# A minibinder against a putative acetyltransferase

The starting design was a 69-residue minibinder whose sheet sat against a putative acetyltransferase from Pseudomonadota.

Target sequence: MTAPGIGHWVETNPSDFDDWDALLQLLGDCFAGMEGRIDPPSSLNHLTAADLARKSETGDLFLMRITGRPVACAFGLATPACYHVGKLAVAAPQRGQGMAREILDAAARAAGSHGLTCLEVQTRVELRENHRLFRRLGFSLVAGTSHAGHSRARSLTFRRAL

Starting binder: MTKEEKADKLVLRLLKLYGKYDVKRFEYITEPDYDKEDPDFVTADVRVFTEDGEIHDEFQAVYLDNLDQ

A model of the two together, with the target as the first chain:
Amino acid sequence: MTAPGIGHWVETNPSDFDDWDALLQLLGDCFAGMEGRIDPPSSLNHLTAADLARKSETGDLFLMRITGRPVACAFGLATPACYHVGKLAVAAPQRGQGMAREILDAAARAAGSHGLTCLEVQTRVELRENHRLFRRLGFSLVAGTSHAGHSRARSLTFRRAL
Amino acid sequence: MTKEEKADKLVLRLLKLYGKYDVKRFEYITEPDYDKEDPDFVTADVRVFTEDGEIHDEFQAVYLDNLDQ
């Protein structure tokens, strides 16, 4: 018996969720803290609520809500090599309470349902707190990545075996 | 083992395990950057030489404490 009243309930593909504007707000608020810390800037400025709804249809949405409001999320996508988790976000007031771990545990179960044996995340090289978080959560650094062309974004890929 | 020796081994390991190429060897393009705030975190630009004679420049990163895993 779990007590869901303190916001630690990860919903996978909740059929009753349709407030994509609220989810976009959560992502925008979380990624605004990266401004000036990454070069080049994130492309999240061009995301729309419709984009998020479409992304949930092609992959998995992991969501945590408190009193109906999104406070944490991630999007999962099965790829041939690994289950990719992107747009992992936890609202600032809720950070440090294990929500990222709970979302990634739900993603691990989803990855298993797709027949996959690892989780994969990417984060910008500049965001050192994310590197430490993923290492604490059992991920290992497996690759550096540079974007081609005029975008010189450098990212790190972390994987966790299931 | 020195930090430099650990970095060399780990960079080569990641290139061979997760890289796009059948790697023969690599060289640093610039000296590895040993992070002051996280002493196990090292980044580098590397030049990869493949078994079939191709040359590719790549960005790599390692955590030195991963050698023990």
């Amino acid at each position: 018996m779990t007590a869901p009243g303190i916001g630690h309930w990860v919903e996978t593909n909740p059929s009753d969720f349709d407030d994509w504007d609220a989810l976009l707000q959560l992502l925008g608020d979380c990624f605004a803290g990266m401004e000036g810390r990454i070069d080049p800037p994130s492309s999240l400025n061009h995301l729309t609520a419709a984009d998020l709804a479409r992304k949930s249809e092609t992959g998995d949405l992991f969501l945590m809500r408190i009193t109906g409001r999104p406070v944490a999320c991630a999007f999962g996508l099965a790829t041939p090599a690994c289950y990719h988790v992107g747009k992992l976000a936890v609202a600032a007031p809720q950070r440090g309470q294990g929500m990222a771990r709970e979302i990634l545990d739900a993603a691990a179960r989803a990855a298993g349902s797709h027949g996959l044996t690892c989780l994969e995340v990417q984060t910008r090289v500049e965001l050192r707190e994310n590197h430490r978080l993923f290492r604490r959560l059992g991920f290992s650094l497996v690759a550096g990545t540079s974007h081609a062309g005029h975008s010189r974004a450098r990212s790190l890929t972390f994987r966790r075996a299931l | 083992m020195t930090k430099e020796e650990k970095a060399d081994k780990l960079v080569l390991r990641l290139l061979k395990l997760y890289g796009k190429y059948d790697v023969k060897r690599f060289e640093y393009i610039t000296e590895p950057d040993y992070d002051k705030e996280d002493p196990d975190f090292v980044t580098a630009d590397v030049r990869v030489f493949t078994e079939d004679g191709e040359i590719h420049d790549e960005f790599q990163a390692v955590y030195l404490d991963n050698l023990d895993q």

Binder F41, F59 and Y63 covered a largely hydrophobic patch that included target V125, L141, L156 and F158. Around them, binder D35, D45 and D65 formed salt bridges with target R128, R154 and R135, respectively. From the binder's first helix, L14 and Y18 leaned on target V142.

All structures and effects here were computed from models of the interface, not measured. Each mutant was compared with its parent, the best design up to that point.

## The third strand and first helix

With F59W, computed binding went up. The tryptophan kept the phenylalanine's contacts with target V125, G144, R154 and L156 and added T145, so its larger ring probably covered this surface more fully. Binder E37 also gained a salt bridge to target R128 as F41 lost touch with that arginine. This mutant became the parent.

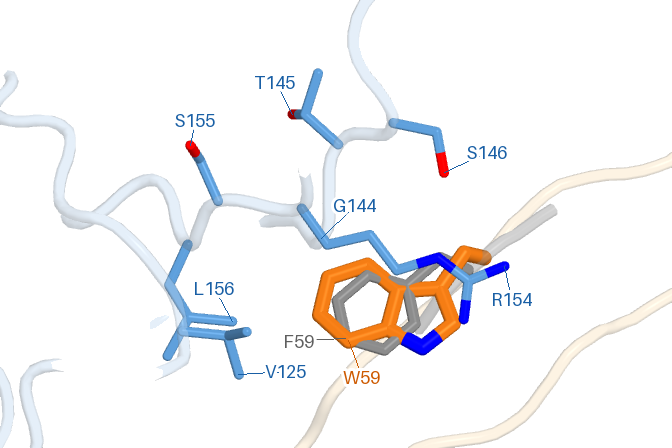
F59W beside target V125, G144, T145, R154 and L156, with the old side chain gray, the new one orange and the target blue. These views use one predicted model apiece and draw its polar contacts as dashes; a bond that most other predictions lack is treated as absent in the text.

L14W was predicted to be very harmful. The new ring still touched target V142 and added a hydrogen bond to the L141 backbone, so the contacts did not explain the loss.

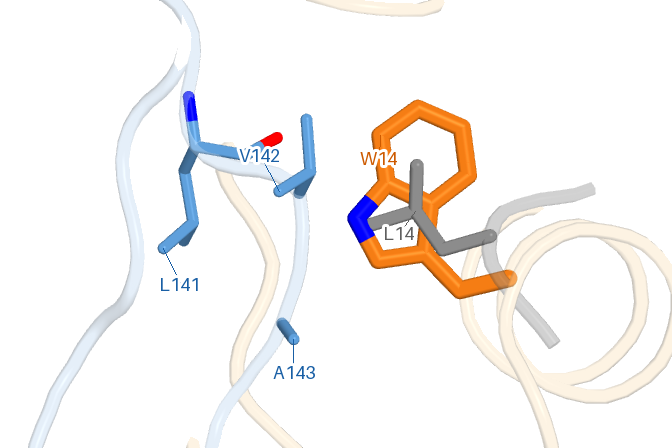
L14W beside target L141, V142 and A143.

D35E, E37H and A61I together had a strongly negative predicted effect, and the binder could not be placed reliably. In the parent, both acids paired with target R128, while A61 grazed L141, G144 and L156. Disturbed charge pairing or crowding by isoleucine could have been responsible.

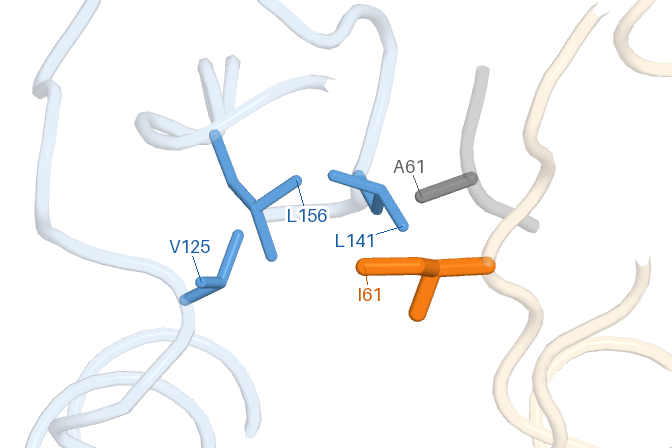
A61I with target V125, L141 and L156.

Computed binding went down sharply with L14Y, Q60E and Y63R, leaving no trustworthy model of the complex. Among other changes, a ring that had rested on target R135, L141 and F158 became a positive side chain, which R135 might repel.

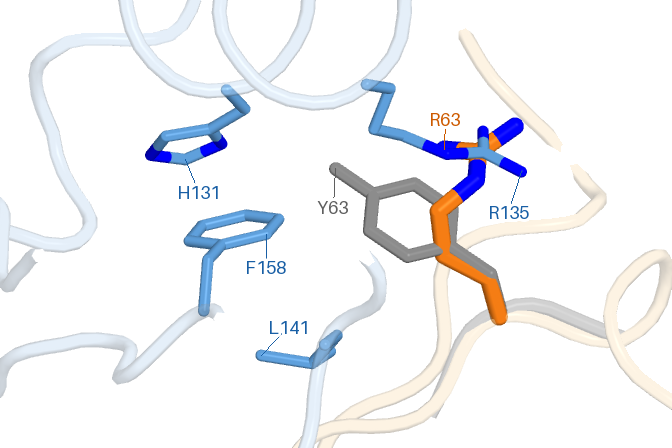
Y63R, overlaid on the parent's pose, with target H131, R135, L141 and F158.

The combination L14N, Q60T, L64I and N66E was predicted to be beneficial. Binder N14 still touched target V142 and now hydrogen-bonded to the backbone of L141 and V142, suggesting that a compact amide suited this strand. Binder T60 lost the glutamine's hydrogen bond to target G144, I64 made no lasting contact, and E66 only brushed the surface.

Elsewhere, binder Y18 reached target R159 and F41 gained R128 and H131, while the E37 salt bridge and the W59 contact with T145 disappeared. All four mutations were carried forward, though none could be credited alone.

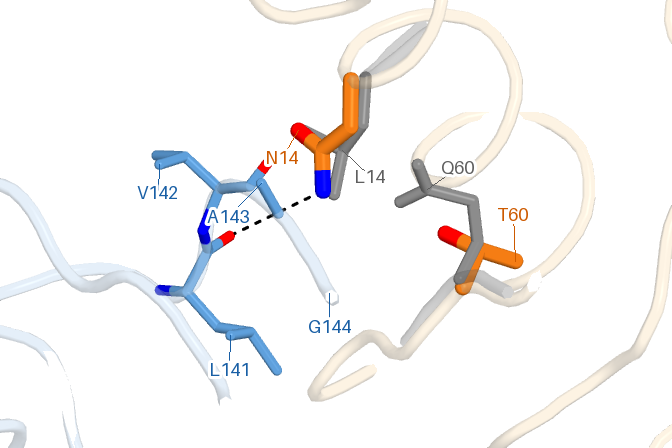
L14N and Q60T along target L141, V142, A143 and G144.

## The helices and the aromatic patch

R13F, Y18Q and E66L were predicted to be highly deleterious as a set. Binder Q18 touched target A143 in place of the tyrosine's V142 and R159, and neither F13 nor L66 held a contact. Binder Y63 also stopped packing against target H131, although W59 regained T145. Losing the tyrosine ring at position 18 plausibly contributed.

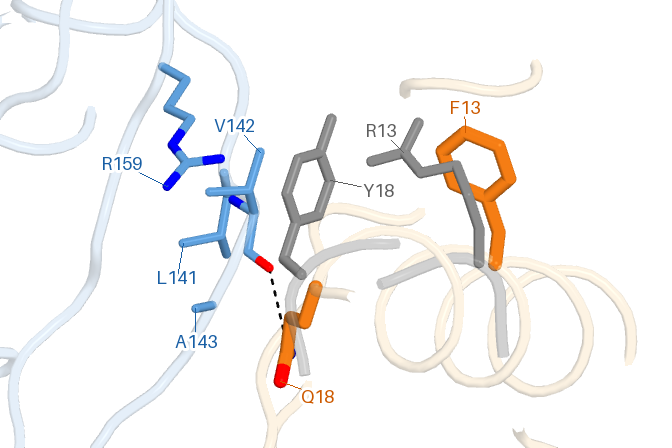
Y18Q and R13F near target L141, V142, A143 and R159.

For Y18D, D45F, A61V and Y63F, the predicted effect was strongly negative, with no dependable pose. The mutations removed the ring lying on target V142, the acid paired with R154 and a hydroxyl that, in this parent, hydrogen-bonded to H131. Any of these losses might have mattered.

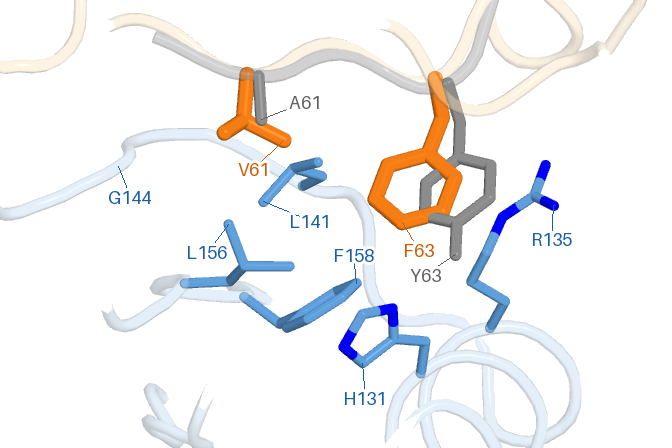
Y63F and A61V, overlaid on the parent's pose, near target H131, R135, L141 and L156.

Y18W, Y63E and E66L sent computed binding far down and left the binder's placement uncertain. Glutamate might seem a good partner for target R135, but it probably could not replace the tyrosine's cover of the nonpolar L141 and F158.

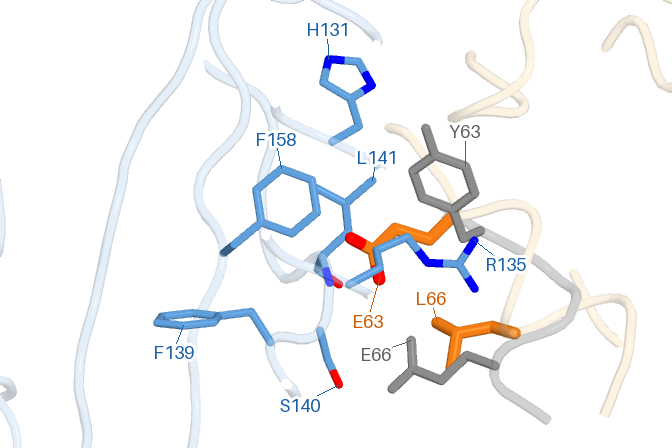
Y63E and E66L, overlaid on the parent's pose, near target R135, S140, L141 and F158.

The mutant carrying N14L, F41W, D45M and E66D also had a large negative predicted effect, and no convincing complex emerged. It gave up the amide that bound the target backbone and the acid facing R154. Binder F41 had been surrounded by target V125, R128, H131, L141 and L156, where tryptophan may not have fitted.

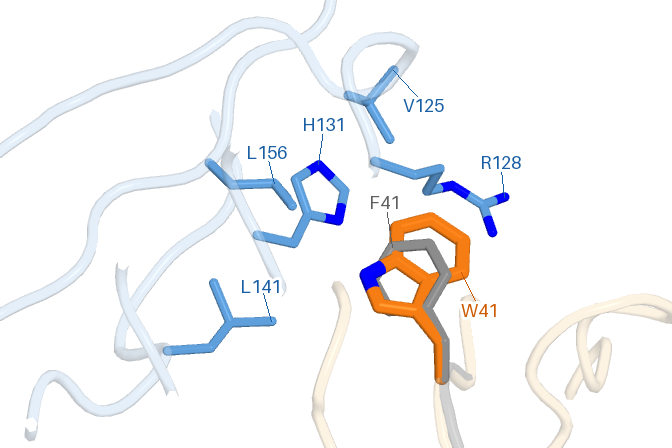
F41W, overlaid on the parent's pose, among target V125, R128, H131, L141 and L156.

Combining F41W, W59S, Y63I and E66G was predicted to be very harmful. Without a reliable pose, the new contacts were unknown. All three central aromatics had changed at once, however, and serine offered little to replace the tryptophan spanning target V125, G144, R154 and L156.

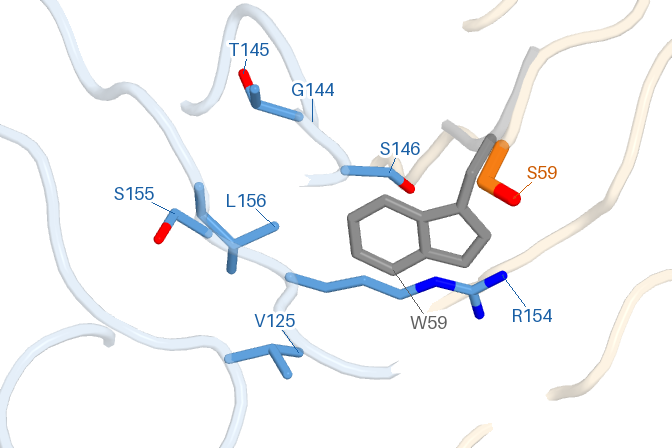
W59S, overlaid on the parent's pose, near target V125, G144, R154 and L156.

Y18D alone made computed binding go down. The aspartate held no contact where tyrosine had reached target V142 and R159, presumably because it was too short and polar. Binder R13 gained a hydrogen bond to the target L141 backbone and E66 settled against S140, but these did not compensate.

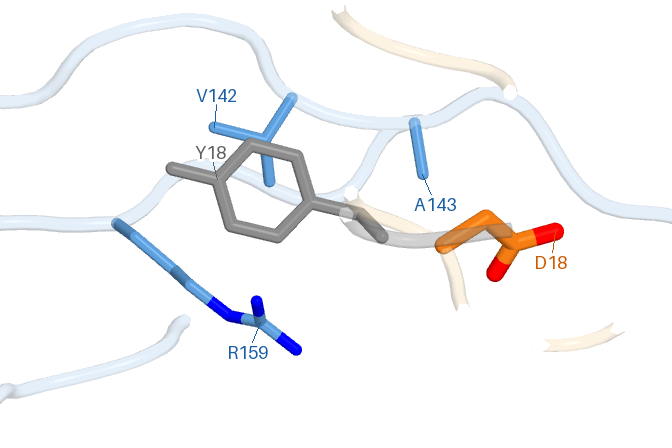
Y18D near target V142, A143 and R159.

D35S, F41L, D65S and E66L were together predicted to be strongly deleterious, and the binding mode was unresolved. The serines removed the acids paired with target R128 and R135, while leucine put a smaller side chain at position 41. Both charge pairing and packing may have suffered.

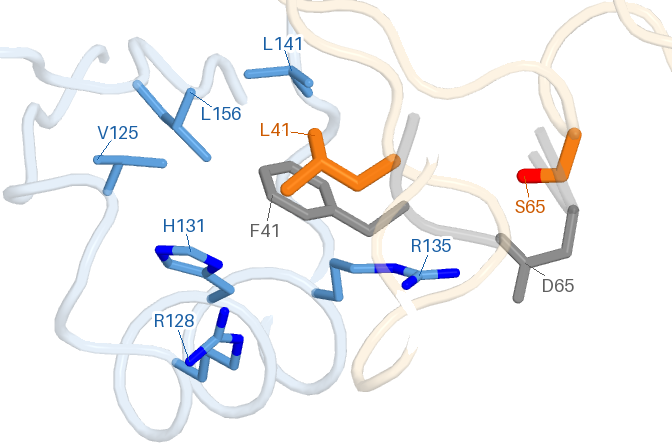
F41L and D65S with target V125, R128, H131, R135, L141 and L156.

## The sheet and its surroundings

With V62F, computed binding went down steeply. Either side chain only grazed target L141, so the cost was probably indirect. Binder N14 lost its hydrogen bond to the L141 backbone, and F41 lost target V125 and R128. New contacts appeared at binder R13, W59 and A61, consistent with the bulky ring shifting the interface.

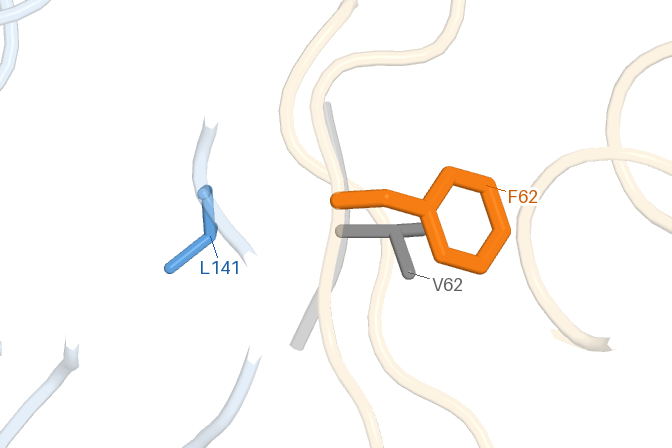
V62F beside target L141.

The predicted effect of N14L, D35S, F41W and E66L was strongly negative. No credible pose was available, but the new side chains could not reproduce the hydrogen bonds from binder N14 or the salt bridge from D35 to target R128. The share owed to F41W again could not be separated.

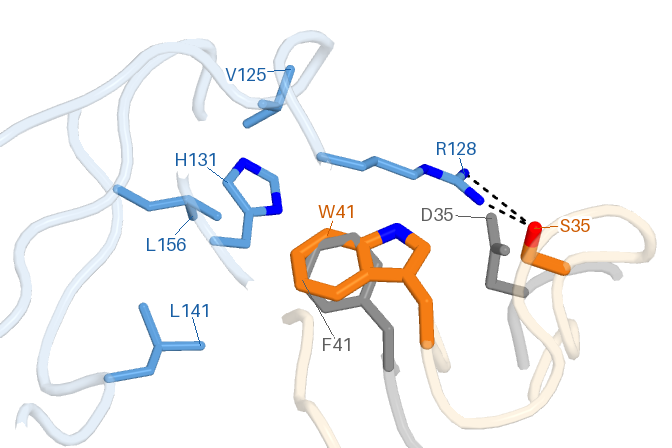
F41W and D35S near target V125, R128, H131, L141 and L156.

A61F, Y63F, D65I and E66T were predicted to be very harmful, with the binder's position left in doubt. This mutant lacked the hydroxyl for target H131 and the D65 acid for R135. It also put a large ring where alanine had lain close to target L141 and L156, possibly overfilling that space.

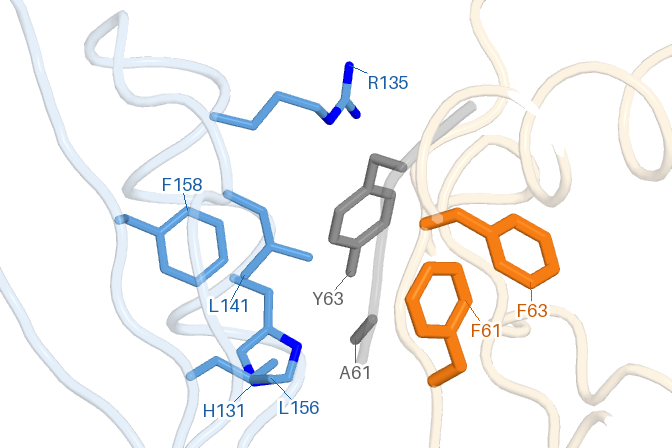
Y63F and A61F with target H131, R135, L141, L156 and F158.

On its own, W59E drove computed binding far down. Glutamate touched only target T145, abandoning V125, G144, R154 and L156, and binder D45 lost its salt bridge to R154. Together with F59W, this suggested that the site favored a broad ring over another acid, despite the nearby arginine.

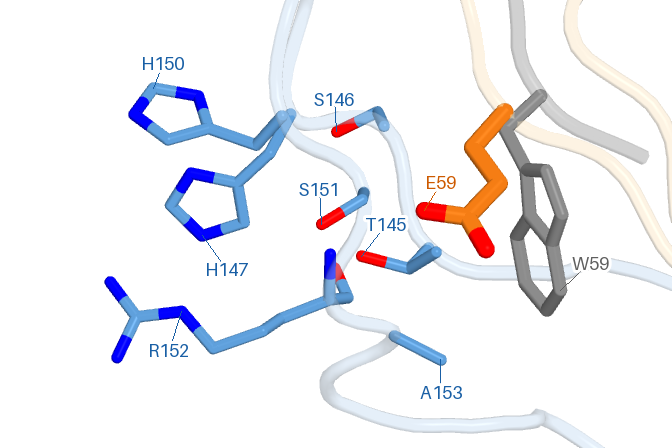
W59E with target T145, S146, H147, R152 and A153.

L17N, Y34F and I55T were predicted to be helpful. None of these positions made a lasting target contact before or after, so direct contacts did not explain the gain. Elsewhere, binder W59 regained target T145, and E66 formed a salt bridge with R135 and packed against S140, while F41 lost H131. The binder may have settled a little differently. This mutant became the parent.

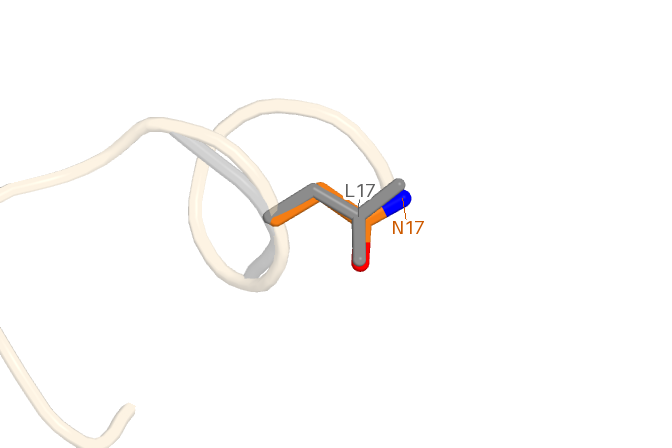
L17N, with no target residue close enough to draw.

Computed binding went down heavily with E37R, F41Y, A61G and E66L, and the complex could not be modelled with confidence. Leucine could not keep the salt bridge from binder E66 to target R135. The mutant also brought a positive charge near target R128 and a hydroxyl toward the nonpolar V125, L141 and L156, while glycine may have loosened the binder's strand.

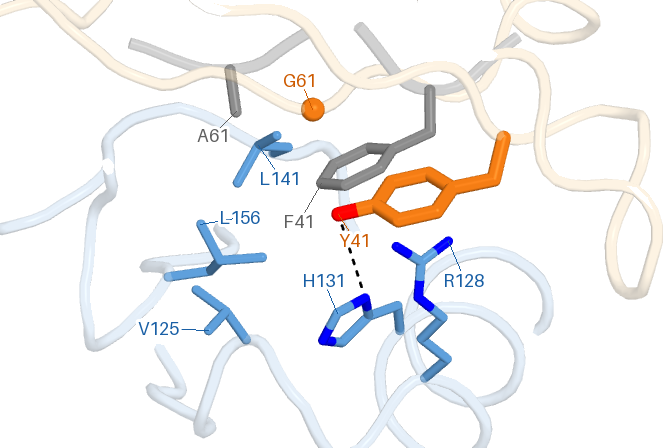
F41Y and A61G near target V125, R128, H131, L141 and L156.

## The whole interface

The best design carried L14N, L17N, Y34F, I55T, W in place of F59 (F59W), Q60T, L64I and N66E. Its computed binding was far above that of the start, and its interface was predicted with confidence.

Final binder: MTKEEKADKLVLRNLKNYGKYDVKRFEYITEPDFDKEDPDFVTADVRVFTEDGETHDEWTAVYIDELDQ

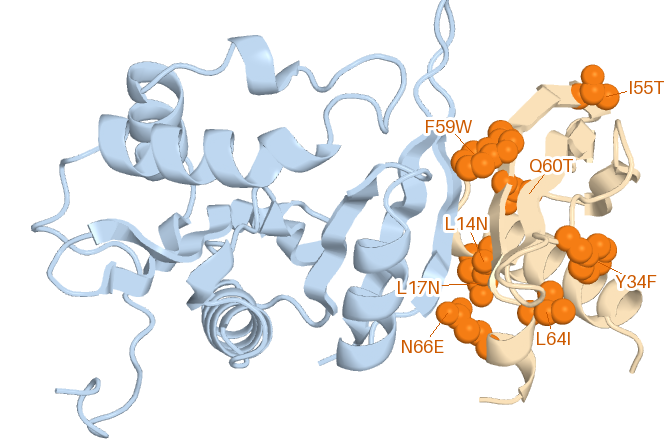
The final complex, with the target pale blue, the binder pale orange and side chains that differ from the start as orange spheres.

The predictions favored an aromatic center, with binder F41, W59 and Y63 covering target V125, L141, L156 and F158, and Y18 lying on V142 and R159. Single mutations supported tryptophan at 59 and tyrosine at 18, whereas positions 41 and 63 were changed only in combinations.

Around that center, the favored design set acids against the target's arginines: D35 against R128, D45 against R154, and D65 and E66 against R135. A small amide at binder position 14 bonded to the target backbone. These preferences also rested on combined mutations.

The clearest things to avoid, by these predictions, were acids in place of the rings at binder positions 18 and 59, tryptophan at 14 and phenylalanine at 62. Every combination that replaced A61 also fared badly, making alanine the cautious choice there.